# Side-chain choices in an antibody Fv against a LytR/CpsA/Psr C-terminal domain

The binder covered a patch of the target where aromatic and aliphatic side chains on the strands met two loops, one rich in glycine and the other carrying asparagine and glutamine. The target was the LytR/CpsA/Psr regulator C-terminal domain-containing protein from Micrococcus, possibly just one domain of it. All structures and effects on binding described here were predicted computationally, and none was measured in a laboratory.

Target sequence: MRGTHVTVYNATRSQGLAASYAQRLTSAGYTSVDAKNWSGYGIQSSTVLYNGSANKAAAEAVGKELGFPVMQTPNLQVNGVAVVVTG

Starting Fv: VH: QVQLVQSGAEVKKPGASVKVSCKASGYDFTENYYHWVRQAPGQGLEWIGKIDPKSGTKHFNQKFEDRATLTVDRSTSTVYMELSSLRSEDTAVYYCAKSMFFGADYWGQGTTVTVSS VL: DIQMTQSPSSLSASVGDRVTITCRTSGNIDGLLAWYQQKPGKAPKLLIYNANYLADAVPSRFSGSGSGTDYTLTISSLQPEDFATYYCQHEDEYPGTFGGGTKVEIK

Modelled complex:
């Protein structure tokens, strides 16, 4: 059971991209997944983000599931793990 | 586009308080941390603290913890920094800045606060 | 609190020079370090985040490196617009303290 909360951010103008990745994670057994639009800067390609060592293993698992690199950020506002998708 | 617009210059006497506003526009206000940074004349940057407008969580540089207050008004997309018990060494330009996941990527224009007896 | 020691405090250089600025931290910050550029009368501008990632629209002559407690900003070929003051800042949980700054002046 994958219980870590995951928030997926759509960094594109394509409607539904974050929701489709969220559905993919739900299908892989993640029980708590949200989708939102991205309005930030500094992300050039799809990336998994986490804050704190307690979230590192969960972030790496999400990255492996989606094929995305993992990066730590001290400014993560969300509970759990964030995914920013650029395509 | 992305903007952070700060309130105007302030002149204060020692012992008074100052409250600086920072109004955000052009993006989702609640998806960012807001930082306050000051710079005394001829000096380097000094981080005061940050606030998460979503949760209300605040973090401060220990130097300012007893005197600085950070608040937000989500309805006007505005962040406030109040510094109390002002001294002449608090004379500085005060900046607000935002960050979503990485460093402070947009900065306000700065607010000059002058503390003189 | 993590202490940030930035060196040198100032340097003089010519257009085309390779410039190296260092930042040492009092404890391991795991690469959670940013570099800022500030020109007189202006707000700082983010150059580098997470030690070695370029911020949006930053020229490739800027690079960051380092790990643990030792970090470096390099300008491979200094341009006229690069004469400014540079600051490091750690981004480990909190507080986010700044280094003392490095003023890069024209020789």

Binder residues are marked HC (heavy chain) or LC (light chain), and unmarked residues belong to the target. Numbering runs sequentially along each chain, without an antibody numbering scheme.

In the starting model, CDR-H3 lay against Y9, W38, L49, M71 and their neighbors. CDR-H1 and CDR-H2 met N75 and Q77, while CDR-L2 rested on M71. Each step was made on the running best and compared with it.

## Step 1: HC Y33F

HC Y33F, in CDR-H1, improved predicted binding. The tyrosine had packed against N75 and Q77, and phenylalanine kept those contacts while adding L76. Elsewhere, HC E31 lost its hydrogen bond to Y9. The ring seemed to be the useful part, perhaps settling closer to the loop without a hydroxyl. The substitution was carried forward.

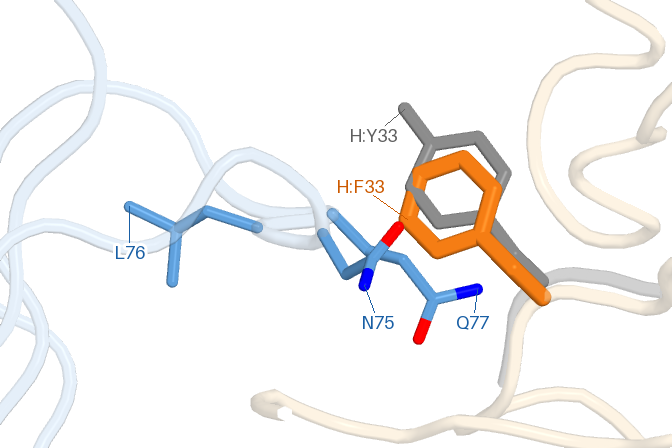
HC Y33F beside N75, L76 and Q77, with the old side chain in gray, the new one in orange and target residues in blue. Dashes in these pictures mark polar contacts in a single prediction; the text follows the consensus of the predictions, so the two can differ.

## Step 2: HC M100A

Predicted binding improved greatly with HC M100A in CDR-H3. Methionine had touched Y9 and W38, whereas alanine touched only W38. Meanwhile, HC Y27 came to rest on G40, and HC D28 packed against S39 and formed a backbone-to-backbone hydrogen bond with it. HC N32 gave up its backbone hydrogen bond to Q77.

Removing bulk probably let CDR-H1 approach the glycine-rich loop, so the benefit may have arisen away from the substituted position. This design became the running best.

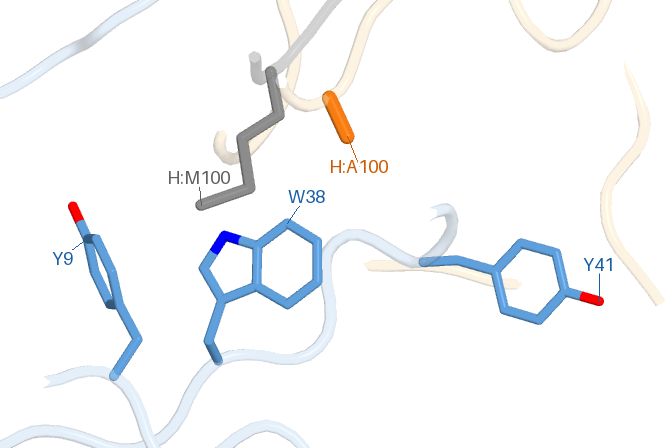
HC M100A with target residues Y9, W38 and Y41.

## Step 3: HC S99T

HC S99T, also in CDR-H3, improved predicted binding. Serine's hydrogen bond to N75 gave way to packing by threonine, and the backbone of HC F101 gained a hydrogen bond to N75. Threonine's branched side chain restricts the backbone and may have held the loop in a suitable shape. The substitution was kept.

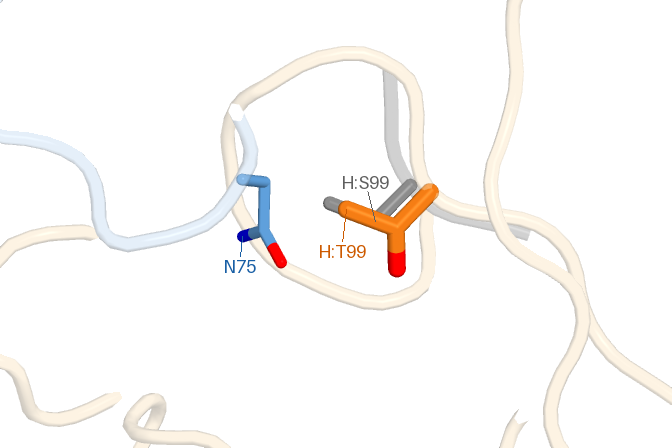
HC S99T next to target residue N75.

## Step 4: HC E31R

With HC E31R in CDR-H1, predicted binding was greatly reduced. Glutamate had lain against W38 and G40, but the arginine variant could not be placed reliably on the target. A longer, positive side chain may have crowded the loop or been repelled by K36, which formed a salt bridge with HC E31 in the starting model. Glutamate stayed.

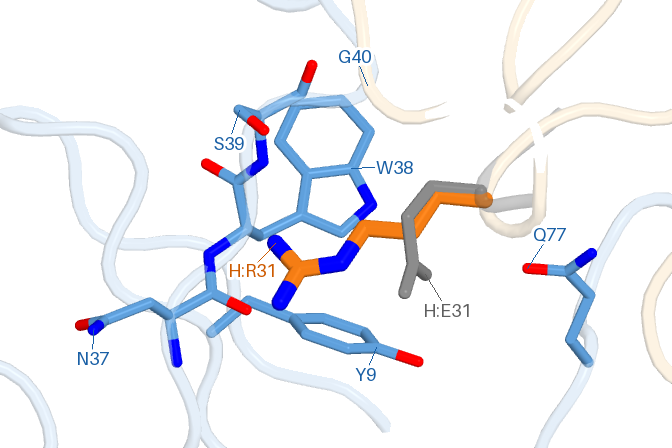
HC E31R laid onto the earlier design's pose, with Y9, N37, W38, S39, G40 and Q77.

## Step 5: HC F101L and LC L32F

Combining HC F101L in CDR-H3 with LC L32F in CDR-L1 greatly reduced predicted binding. HC F101 had reached W38, I43, L49, L76 and V84. Leucine kept the backbone hydrogen bonds to T73 and N75 but no longer reached L76 or V84. LC F32 added Q72 and T73 to that position's contact with P74.

HC A100 gained contact with G40, but HC Y27 and HC N32 let go of it, and HC K54 left Q77. An underfilled hydrophobic pocket was a plausible cause, although neither substitution was tested alone. Both were dropped.

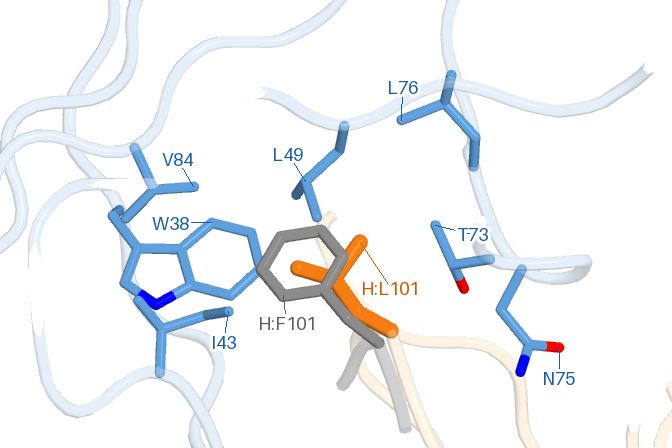
HC F101L among W38, I43, L49, T73, N75, L76 and V84.

## Step 6: HC T30Q

HC T30Q, in CDR-H1, left predicted binding essentially unchanged. Both residues hydrogen-bonded to Q77 through their backbone, which probably explained the tolerance. HC Y106 lost its hydrogen bond to Y41 at no evident cost. The running best retained threonine.

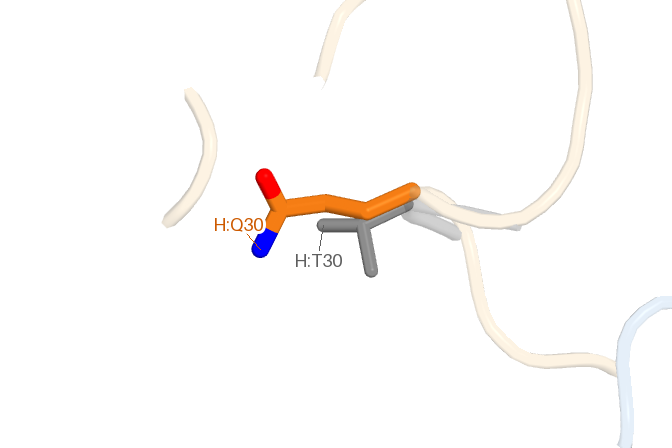
HC T30Q, with no target residue close enough to be drawn.

## Step 7: HC F101Y

A large reduction in predicted binding followed HC F101Y in CDR-H3. Tyrosine gained packing on T73 but lost V84 and the backbone hydrogen bond to N75. HC K98 and HC Y106 also lost their hydrogen bonds to Y41. Burying a hydroxyl among nonpolar side chains is costly without a partner, and it may have displaced the ring. Phenylalanine was retained.

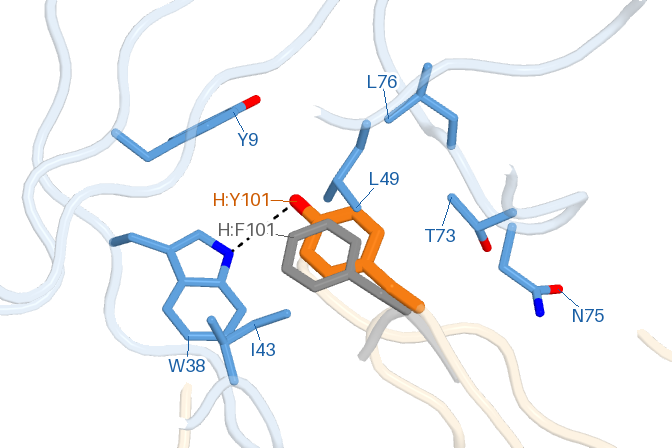
HC F101Y among Y9, W38, I43, L49, T73, N75 and L76.

## Step 8: HC D52Y and LC Y53R

Together, HC D52Y in CDR-H2 and LC Y53R in CDR-L2 greatly reduced predicted binding. HC Y52 still packed on Q77 but lacked aspartate's hydrogen bond, while LC R53 maintained the contact with M71.

The binder shifted on the target. HC E31 regained its bonds to Y9 and K36, and HC F101 touched Y9, but HC V2 left Y41, HC Y27 left G40, and HC D28 lost its backbone bond to S39. Either substitution could have caused the shift, and neither was kept.

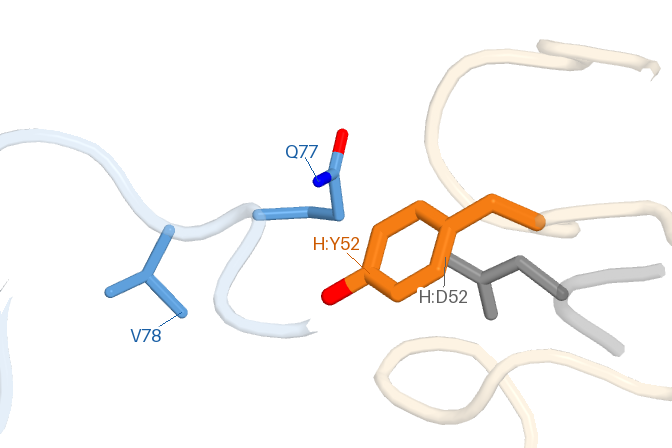
HC D52Y beside target residues Q77 and V78.

## Step 9: HC D52V

Predicted binding was reduced by HC D52V in CDR-H2. Aspartate had packed against Q77 and hydrogen-bonded to it, whereas valine only grazed it. HC K50 lost its hydrogen bond to N75, HC K54 left Q77, and HC F101 exchanged L76 for T73. Since tyrosine had also failed to form the bond to Q77, a short hydrogen-bond acceptor appeared to suit this position. Aspartate remained.

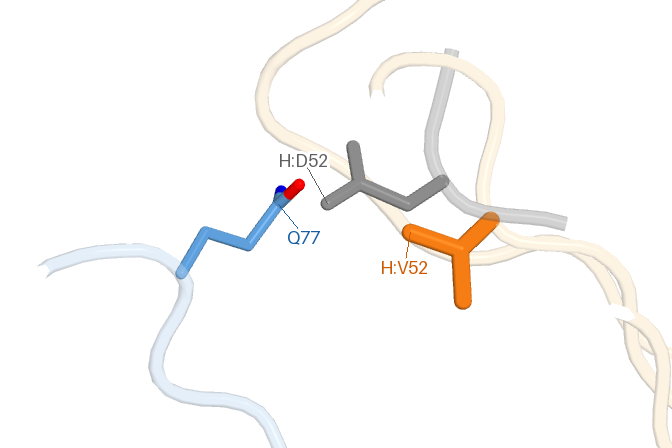
HC D52V facing target residue Q77.

## Step 10: HC F102Y

HC F102Y, in CDR-H3, reduced predicted binding. Both rings packed on L49, M71 and T73, so the contacts did not explain the difference. The hydroxyl may have shed water without finding a partner on this mostly nonpolar surface. The substitution was discarded.

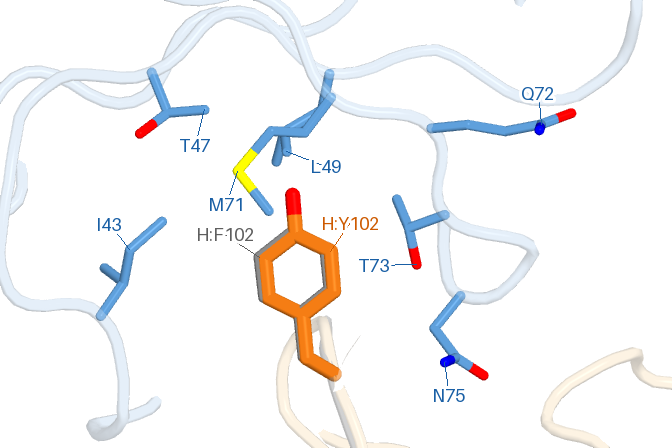
HC F102Y with I43, T47, L49, M71, Q72, T73 and N75.

## Step 11: HC K54L

For HC K54L in CDR-H2, predicted binding was greatly reduced. Leucine packed on Q77 as lysine had, yet HC Y27 and HC D28 lost their hold on G40 and S39. Lysine may have helped organize the neighboring binder loops, but the local contact did not account for this distant loss. The running best stood.

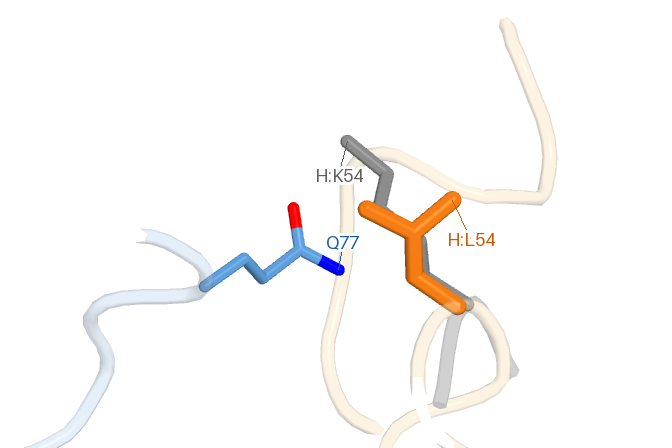
HC K54L alongside target residue Q77.

## Step 12: HC D105P

HC D105P, in CDR-H3, greatly reduced predicted binding. Aspartate had only brushed Y41 and G42, yet the proline variant yielded no dependable model of the complex. Proline constrains the backbone and lacks an amide hydrogen, so it may have distorted the base of the loop carrying HC F101 and HC F102. It was not adopted.

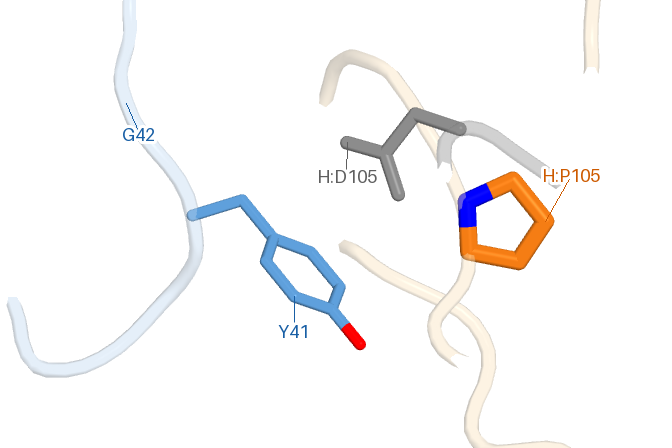
HC D105P near target residues Y41 and G42.

## Step 13: HC K54R

The conservative CDR-H2 substitution HC K54R reduced predicted binding. Arginine preserved the packing on Q77. HC Y106 lost its hydrogen bond to Y41, but that had been harmless in step 6, leaving the result unexplained. Arginine fared less poorly than leucine, suggesting that positive charge helped but was not sufficient. Lysine stayed.

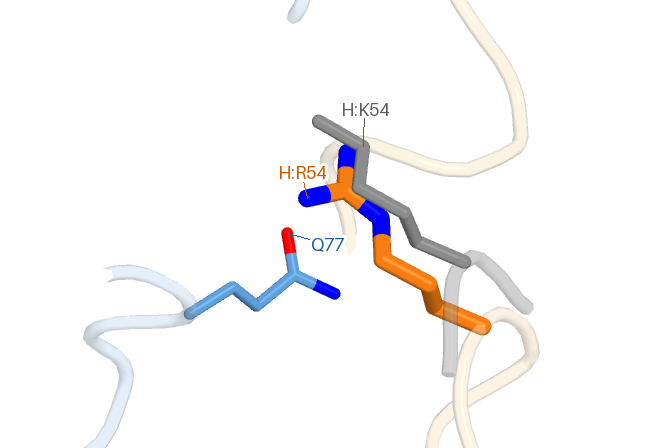
HC K54R alongside target residue Q77.

## Step 14: HC N32T and HC F33Y

Pairing HC N32T with HC F33Y, both in CDR-H1, greatly reduced predicted binding. Asparagine had hydrogen-bonded to the G40 backbone, while threonine made only faint contact with Q77. The restored tyrosine kept N75 and Q77 but traded packing on L76 for a hydrogen bond to its backbone. HC Y27 and HC D28 detached from G40 and S39.

Step 1 had favored phenylalanine in an earlier background, but the separate cost of each substitution here was unknown. Both were rejected.

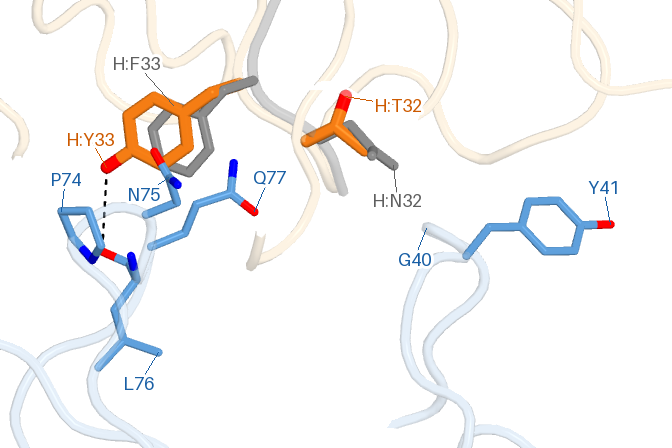
HC F33Y and HC N32T with G40, Y41, P74, N75, L76 and Q77.

## Step 15: HC D28T and LC L54N

Predicted binding improved with HC D28T in CDR-H1 and LC L54N in CDR-L2. Threonine preserved aspartate's packing and backbone hydrogen bond with S39. Neither residue at LC position 54 made lasting contact with the target.

HC E31 gained hydrogen bonds to the backbone of S39 and G40, and HC F101 reached Y9, while HC Y106 lost its bond to Y41. A closer fit of CDR-H1 may have helped, but the improvement could not be assigned to either substitution. Both were carried forward.

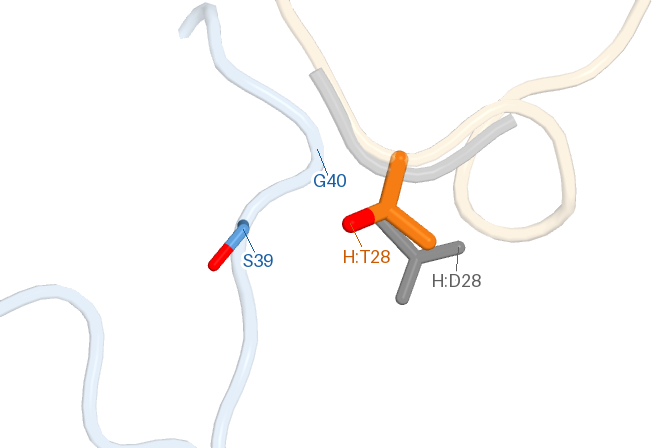
HC D28T beside target residues S39 and G40.

## The resulting design

The design from step 15 was the best overall, carrying HC D28T, HC Y33F, HC S99T, HC M100A and LC L54N. Its predicted binding was greatly improved over the start, and its interface was modelled with confidence.

Final Fv: VH: QVQLVQSGAEVKKPGASVKVSCKASGYTFTENFYHWVRQAPGQGLEWIGKIDPKSGTKHFNQKFEDRATLTVDRSTSTVYMELSSLRSEDTAVYYCAKTAFFGADYWGQGTTVTVSS VL: DIQMTQSPSSLSASVGDRVTITCRTSGNIDGLLAWYQQKPGKAPKLLIYNANYNADAVPSRFSGSGSGTDYTLTISSLQPEDFATYYCQHEDEYPGTFGGGTKVEIK

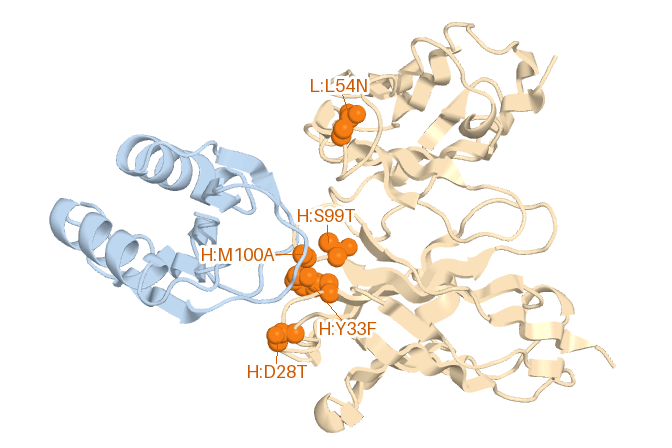
The whole final complex, with the target in pale blue, the binder in pale orange and side chains that differ from the start as orange spheres.

## What this target wanted from a binder

At the hydrophobic center, the predictions favored phenylalanines: HC F101 against Y9, W38, I43, L49, L76 and V84, and HC F102 against L49, M71 and T73. Beside them, they favored a small residue at HC 100 and threonine at HC 99.

Along the N75–Q77 loop, they favored phenylalanine at HC 33, aspartate at HC 52 and lysine at HC 54. At S39 and G40, the best model relied on backbone hydrogen bonds involving HC T28, HC E31 and HC N32, and several variants with greatly reduced predicted binding had loosened that edge. HC 30 tolerated glutamine. LC Y49, LC N50 and LC Y53 covered M71, though none was tested alone.

The predictions argued against tyrosine in place of the interface phenylalanines, restoring methionine at HC 100, arginine at HC 31, valine at HC 52, leucine or arginine at HC 54, and proline at HC 105.